Scientist: The target is bacterial elongation factor P: MAIDVNQLRRGTTFSEDGELFRVLNYSHNKTGRGGATIRVLVRNLRSGAQIERTYNSGRRVDDIRVEAFEVEFLFDDGEFLTFMDTQTWDQPQMNRNIFGDDVRFLKANLPVKLLRYGEEVIDYELPGSVDFEVADSEVAVAGDTANNPTKLVTIETGLQVRVPLFVNVGDTIRVKTEDGSYVTRV

The starting nanobody, numbered sequentially along its chain, is: QLQLQESGPGLVKPSETLSLTCTVSGGSINTDNIGWSWIRQPPGKGLEWIGHITYTGIAKYNPSLKNRVTISVDTSKNQFSLKLSSVTAADTAVYYCARLNLKTRMFDSRGQGTLVTVSS

In silico complex, binder last:
Amino acid sequence: MAIDVNQLRRGTTFSEDGELFRVLNYSHNKTGRGGATIRVLVRNLRSGAQIERTYNSGRRVDDIRVEAFEVEFLFDDGEFLTFMDTQTWDQPQMNRNIFGDDVRFLKANLPVKLLRYGEEVIDYELPGSVDFEVADSEVAVAGDTANNPTKLVTIETGLQVRVPLFVNVGDTIRVKTEDGSYVTRV
Amino acid sequence: QLQLQESGPGLVKPSETLSLTCTVSGGSINTDNIGWSWIRQPPGKGLEWIGHITYTGIAKYNPSLKNRVTISVDTSKNQFSLKLSSVTAADTAVYYCARLNLKTRMFDSRGQGTLVTVSS
């Protein structure tokens, strides 16, 4: 459905020239001669690129319906990530490269949101934080820790996380998916 | 029209092998782009994908189970099967066979499920 660009709001999804965008931010600037300029910061949903677009008032774009659906991670085969929709049992796949470094958070049965346009899965959302079991820990000795109050551990997915010294192998820690940082022991 | 039916023992002792057969009727197992699949649901828990096999014998398994699981296909009987070795109480679940379309990634047929209890 075509909408006027003055209707774009944060979170609006639209298509233009075969590209799919989500509005991250917007502003209106009135020029005083009956024209207005709409500036939007958008994310290209397929590439992930953030770009600024500028439109004159009266320009129209196609509002699109992007559907979120909940899945669980199954496995990584080195090229594709496979998920399962727990309602339908369907097993959508995404190219591993789309996740990039976010693959370091994928453990079996991790809940993930996938985003689709029609039948095409175009994006994903991880939970804001994930709980992981500590699989390995560097050795800390008393003299060393006086100047370095943290240590590195390796979680079950192989990601290294800097944690307080009291965290031990077998503990469960909460990790932010934004940057891989330690939140707390749970 | 196409139907899948699980069969096999409902009770298995710990450390033994769980063995199930899925019989396909109303269609042929010899179908391109199909993953003949096993899925289970432990009581009170979510679904767990076990694995699938193509009619040509190419199998994929859940990495958490891969050391204990074998899926095989018998095209002459229009059947495929699951063996899960060294079972424990954690393997108690309802087991389903299902038909995965490998191109669309959608399940288009599934069995009724059969409960297998692992108990001493």
């Amino acid at each position: 459905m075509a909408i006027d660009v003055n209707q774009l709001r944060r979170g609006t999804t639209f298509s233009e020239d075969g590209e799919l965008f989500r509005v991250l931010n917007y502003s209106h600037n009135k020029t005083g001669r009956g024209g207005a300029t709409i500036r939007v910061l958008v994310r290209n949903l397929r590439s992930g690129a953030q770009i600024e677009r500028t439109y004159n008032s009266g320009r129209r774009v196609d509002d699109i319906r992007v559907e979120a659906f909940e899945v669980e991670f199954l496995f990584d085969d080195g090229e594709f990530l496979t998920f399962m929709d727990t309602q339908t049992w369907d097993q959508p796949q995404m190219n591993r490269n789309i996740f990039g470094d976010d693959v370091r958070f994928l453990k079996a049965n991790l809940p993930v949101k996938l985003l689709r346009y029609g039948e095409e899965v175009i994006d994903y959302e991880l939970p804001g934080s994930v709980d992981f079991e500590v699989a390995d820990s560097e050795v800390a000795v008393a003299g060393d820790t006086a100047n370095n109050p943290t240590k590195l551990v390796t979680i079950e997915t192989g990601l290294q996380v800097r944690v307080p010294l009291f965290v031990n192998v077998g503990d469960t820690i909460r990790v932010k998916t934004e940057d891989g940082s330690y939140v707390t022991r749970v | 029209q196409l139907q899948l039916q699980e069969s096999g023992p409902g009770l298995v002792k710990p450390s033994e092998t769980l063995s199930l057969t899925c019989t396909v009727s109303g269609g042929s197992i010899n179908t391109d782009n199909i993953g003949w699949s096993w899925i289970r649901q432990p009581p009170g828990k979510g679904l767990e994908w076990i694995g699938h096999i193509t009619y040509t014998g190419i199998a994929k398994y859940n990495p958490s189970l891969k050391n204990r699981v074998t899926i095989s296909v018998d095209t002459s009987k229009n059947q495929f099967s699951l063996k899960l070795s060294s079972v424990t109480a954690a393997d108690t679940a309802v087991y389903y066979c299902a038909r995965l379309n490998l191109k669309t990634r959608m399940f288009d047929s599934r069995g009724q499920g059969t409960l297998v209890t692992v108990s001493s």

Colleague: All structures and binding effects here are predicted, not measured.

Scientist: What does R105N, in the binder's CDR3, do?

Colleague: The modelled interface deteriorates. Arg105 pairs backbone to backbone with target Gln91, makes further hydrogen bonds to it, and lies against both it and Gln93. The variant cannot be placed reliably, so I can only infer that asparagine is too short to cover that surface.

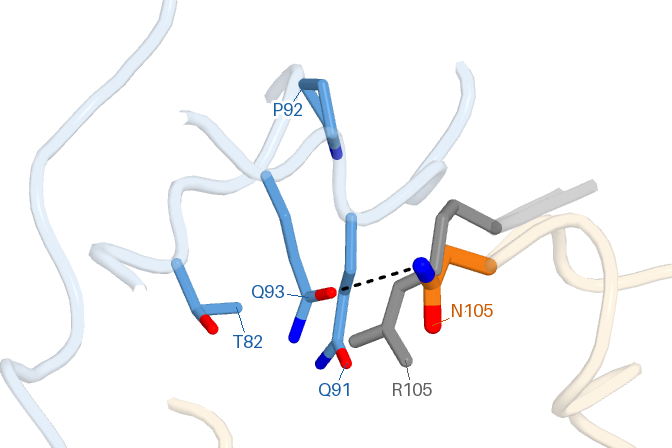
R105N, with the old side chain gray, the new one orange, and target Thr82, Gln91, Pro92 and Gln93 blue. These views use one predicted model apiece and draw its polar contacts as dashes; the text goes by what most predictions agree on, which may be fewer bonds.

Scientist: And R105T+M106N?

Colleague: By the model, it is less likely to bind than the start. Besides the arginine, it replaces the binder's Met106, which rests on target Asp90. The new contacts are uncertain, and neither edit can be blamed alone.

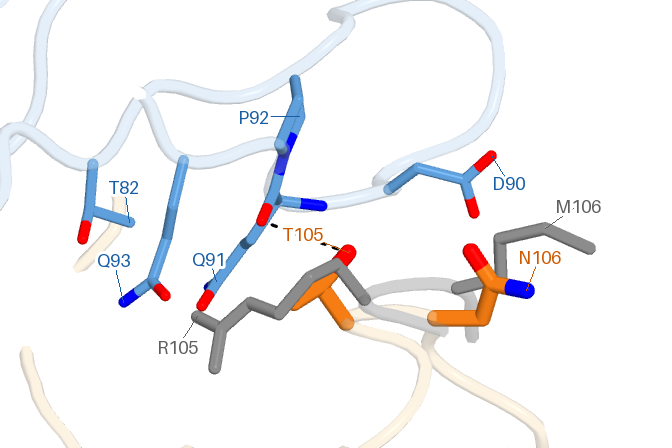
R105T+M106N near target Asp90, Gln91 and Gln93.

Scientist: What about L100Q+R105L, both in CDR3?

Colleague: The modelled interface holds about level, so the start stays. Leu105 keeps the backbone pairing and the packing on target Gln91 and Gln93, but loses arginine's other hydrogen bonds. Gln100 hydrogen-bonds to Gln91, which Leu100 only grazed. In the framework, Leu47 gains a backbone hydrogen bond to target Asn109, while Trp49 leaves target Leu74. Gains and losses may cancel.

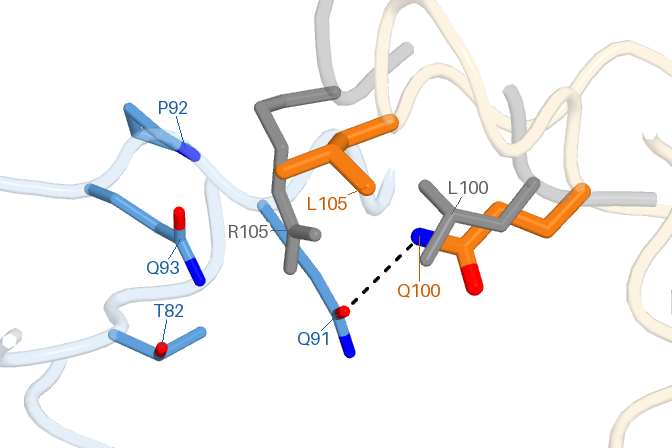
L100Q+R105L near target Gln91 and Gln93.

Scientist: How does F107Y, further along CDR3, fare?

Colleague: It is about as likely to bind, by the model, and is not kept. Either ring sits against target Trp89 and Gln91. With tyrosine, the backbone hydrogen bond to target Asp90 disappears, as does the salt bridge from binder Lys60 to target Asp77. The contacts don't explain why those losses are tolerated.

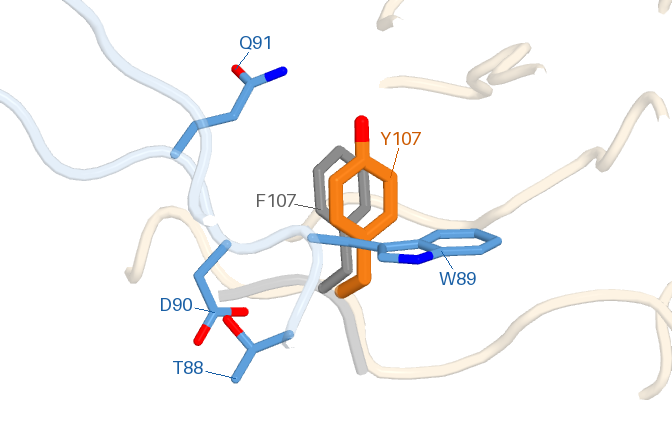
F107Y beside target Trp89, Asp90 and Gln91.

Scientist: What happens with A98W+L100N in the same loop?

Colleague: The modelled interface deteriorates. Binder Ala98 touches target Trp89, and Leu100 brushes target Gln91, but their replacements have no dependable placement. Tryptophan might crowd Trp89, although the paired edit leaves that open.

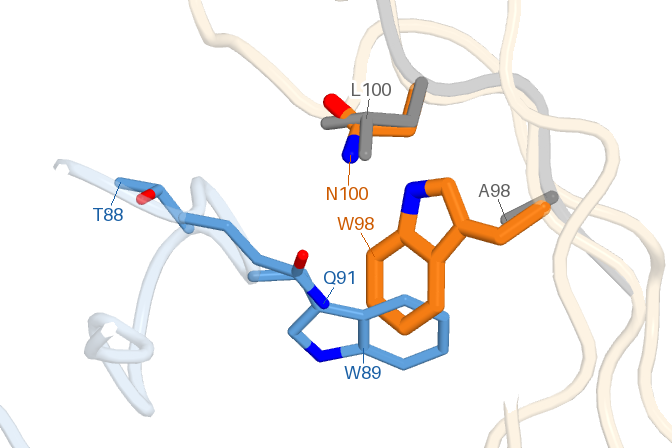
A98W+L100N laid onto the earlier design's pose, with target Thr88, Trp89 and Gln91.

Scientist: And removing a side chain, with R105G?

Colleague: Binding becomes far less likely, by the model, and no clear bound arrangement emerges. Glycine has no side chain to lay against target Gln91 and Gln93, and its flexibility may also loosen the backbone pairing.

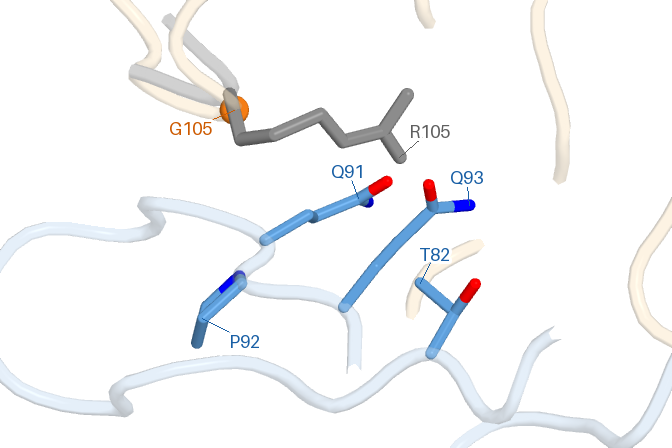
R105G laid onto the earlier design's pose, near target Gln91 and Gln93.

Scientist: What does R105I+M106V give?

Colleague: A sharp deterioration of the modelled interface. Whether anything survives of the contacts with target Asp90, Gln91 and Gln93 is unclear. Both new side chains branch close to the backbone, which may fit poorly here, but their effects can't be separated.

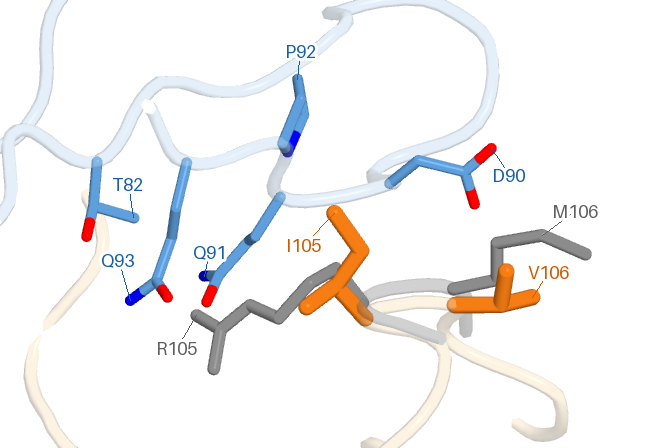
R105I+M106V near target Asp90, Gln91 and Gln93.

Scientist: How about M106R?

Colleague: The modelled interface improves, making this the best design so far. Arg106 rests on target Asp90 as methionine did, and adds a salt bridge to target Glu119. A long side chain with a positive tip seems to suit these acidic loop residues.

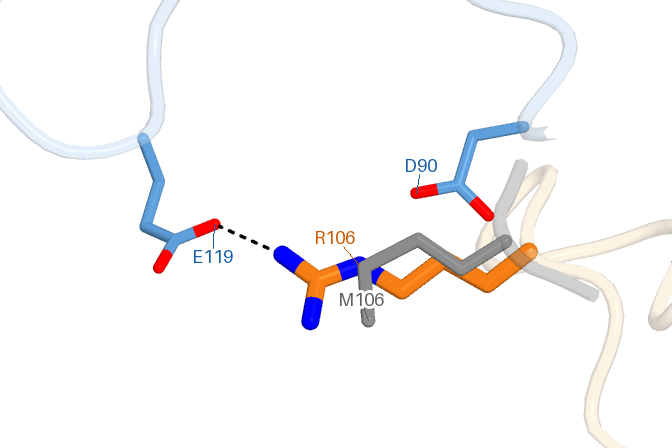
M106R with target Asp90 and Glu119.

Scientist: With M106R carried forward, what does R105G do?

Colleague: The variant is far less likely to bind, by the model. It gives up the side chain that covers target Gln91 and Gln93, and its position on the target is unresolved. An arginine next door apparently cannot stand in for Arg105.

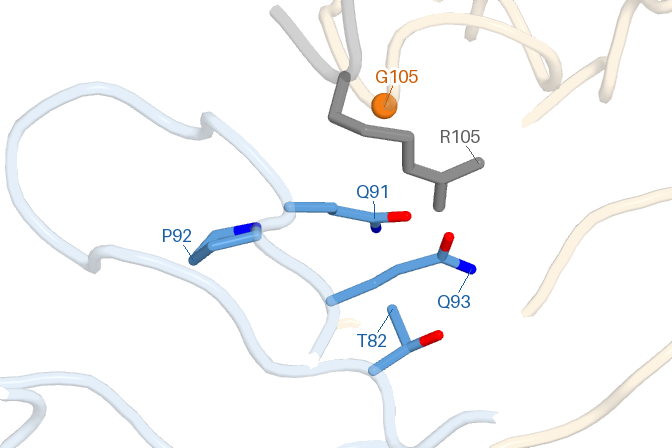
R105G with target Thr82, Gln91, Pro92 and Gln93.

Scientist: And K60Y+R105K, which brings in CDR2?

Colleague: The modelled interface deteriorates greatly. In the best design so far, Lys60 only skims target Phe75 and Asp77, while Arg105 holds target Gln91 and Gln93. The variant offers no trustworthy contacts to compare. Keeping a positive charge at 105 is not enough in this pair, though either edit could be responsible.

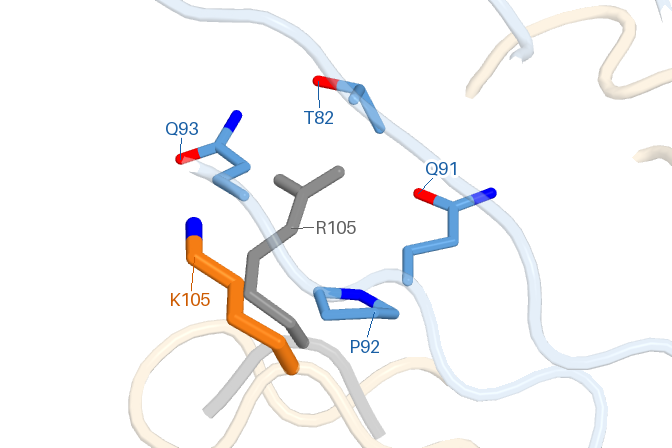
The R105K edit near target Gln91 and Gln93.

Scientist: What comes of R106I?

Colleague: By the model, binding is less likely. Isoleucine still touches target Asp90 but cannot form the salt bridge to Glu119. That supports the inference that the charge is what makes the binder's Arg106 useful.

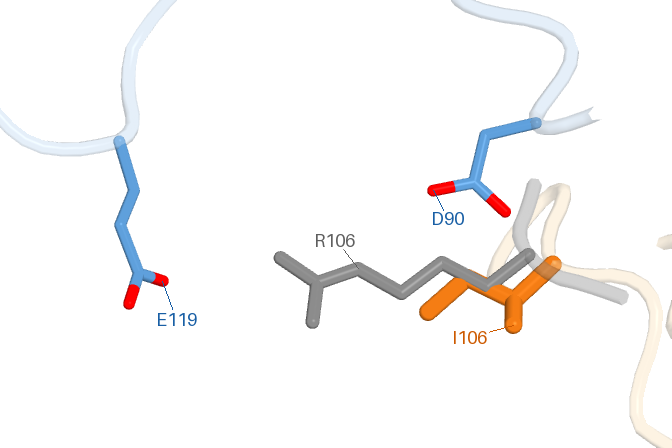
R106I with target Asp90 and Glu119.

Scientist: What about D32S+R105G, with one edit in CDR1?

Colleague: There is a large deterioration in the modelled interface. Binder Asp32 has no consistent contact with the target, and the variant has no convincing placement. R105G alone is similarly damaging, so removing the arginine from target Gln91 and Gln93 could account for it.

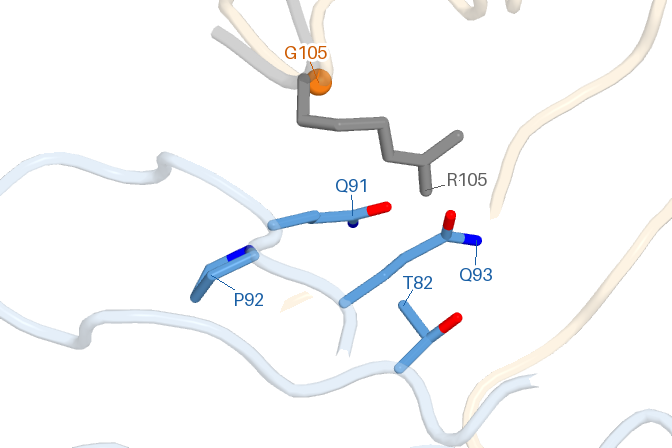
The R105G edit beside target Gln91, Pro92 and Gln93.

Scientist: And R105H?

Colleague: That is less likely to bind, by the model. His105 keeps the backbone pairing with target Gln91 and the packing on Gln91 and Gln93, trading arginine's other hydrogen bonds for bonding to Gln93. However, binder Arg106 loses its salt bridge to target Glu119, and binder Phe107 its backbone hydrogen bond to target Asp90. Residue 105 may therefore help position its neighbours.

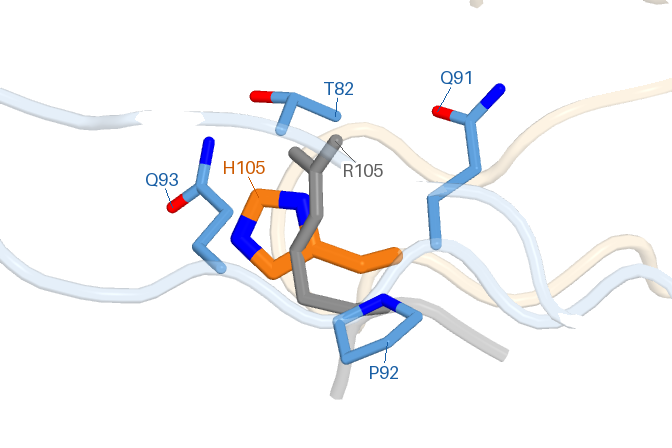
R105H near target Gln91 and Gln93.

Scientist: How does R105H+F107W compare with the best design so far?

Colleague: The modelled interface deteriorates. Trp107 keeps phenylalanine's packing, reaches target Met84 and hydrogen-bonds to the backbone of target Trp89, but loses the bond to Asp90. Binder Leu47 also meets Met84. His105 engages target Gln93 and retains the backbone pairing with Gln91, yet no longer packs against Gln91. Since R105H also loses ground alone, tryptophan's own effect is unclear.

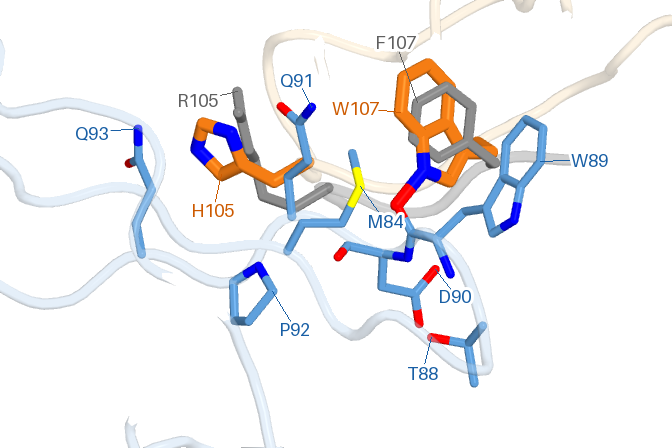
R105H+F107W with target Met84, Trp89, Asp90, Gln91 and Gln93.

Scientist: What does F107L do?

Colleague: It makes binding more likely, by the model, and joins M106R in the best design so far. Leu107 keeps the contact with target Trp89 and the backbone hydrogen bond to Asp90. It no longer leans on target Gln91, and binder Arg105 loses its hydrogen bond to that side chain. These losses don't explain the gain; perhaps a smaller residue fits more easily beside Trp89.

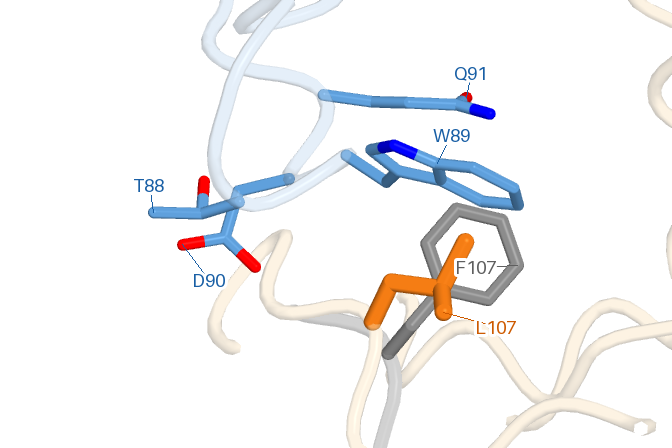
F107L beside target Trp89, Asp90 and Gln91.

Scientist: And from there, R106K+L107S?

Colleague: The modelled interface improves, and both edits are kept. Like arginine, Lys106 lies against target Asp90 and forms a salt bridge with Glu119. Like leucine, Ser107 touches target Trp89 and bonds through its backbone to Asp90. The unchanged contacts give no reason for the gain, and neither edit can take the credit alone.

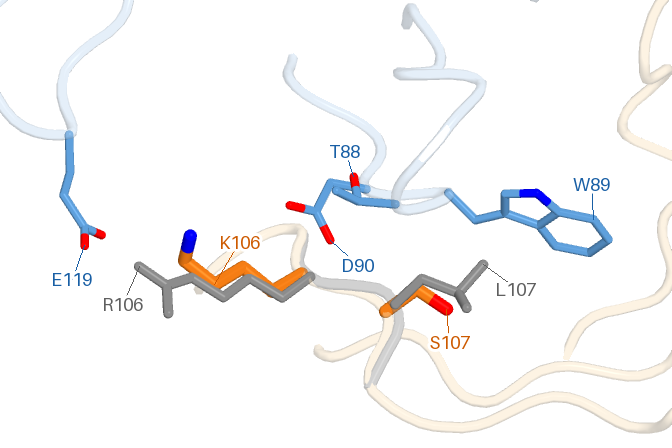
R106K+L107S with target Trp89, Asp90 and Glu119.

Scientist: Which design is best overall?

Colleague: The one carrying M106K+F107S relative to the start. By the model, it is far more likely to bind than the starting nanobody, though confidence in its predicted interface is moderate.

Its sequence is: QLQLQESGPGLVKPSETLSLTCTVSGGSINTDNIGWSWIRQPPGKGLEWIGHITYTGIAKYNPSLKNRVTISVDTSKNQFSLKLSSVTAADTAVYYCARLNLKTRKSDSRGQGTLVTVSS

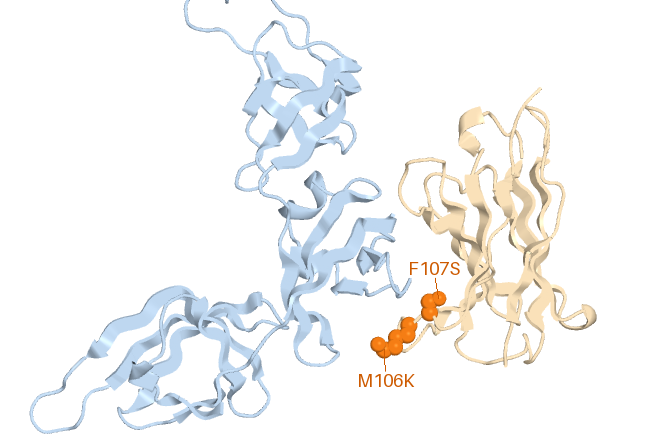
The whole final complex, with the target pale blue, the binder pale orange, and the side chains that differ from the start as orange spheres.

Scientist: So what does this target want from a binder?

Colleague: The predictions favor a framework that covers the target's hydrophobic side chains. Binder Ile39, Leu47, Tyr96 and Arg110 gather around target Trp89, while binder Trp49 covers target Leu74 and Phe75, and binder Pro63 also meets Phe75. Those framework positions are never edited, so their importance is inferred from contacts alone. From CDR2, Lys60 adds a salt bridge to target Asp77.

In CDR3, they favor arginine at 105, paired with the target strand at Gln91 and lying across Gln93. Leucine there holds level in the company of L100Q. Position 106 does best with lysine or arginine, reaching past target Asp90 to Glu119. At 107, they favor something smaller than phenylalanine that still touches target Trp89 and keeps the backbone bond to Asp90: leucine, or serine alongside Lys106.

The predictions argue against glycine at 105 most clearly, and also against asparagine or histidine there and isoleucine at 106. Bulky replacements at binder positions 60 and 98 appear only in pairs that lose ground, so the case against them is less certain.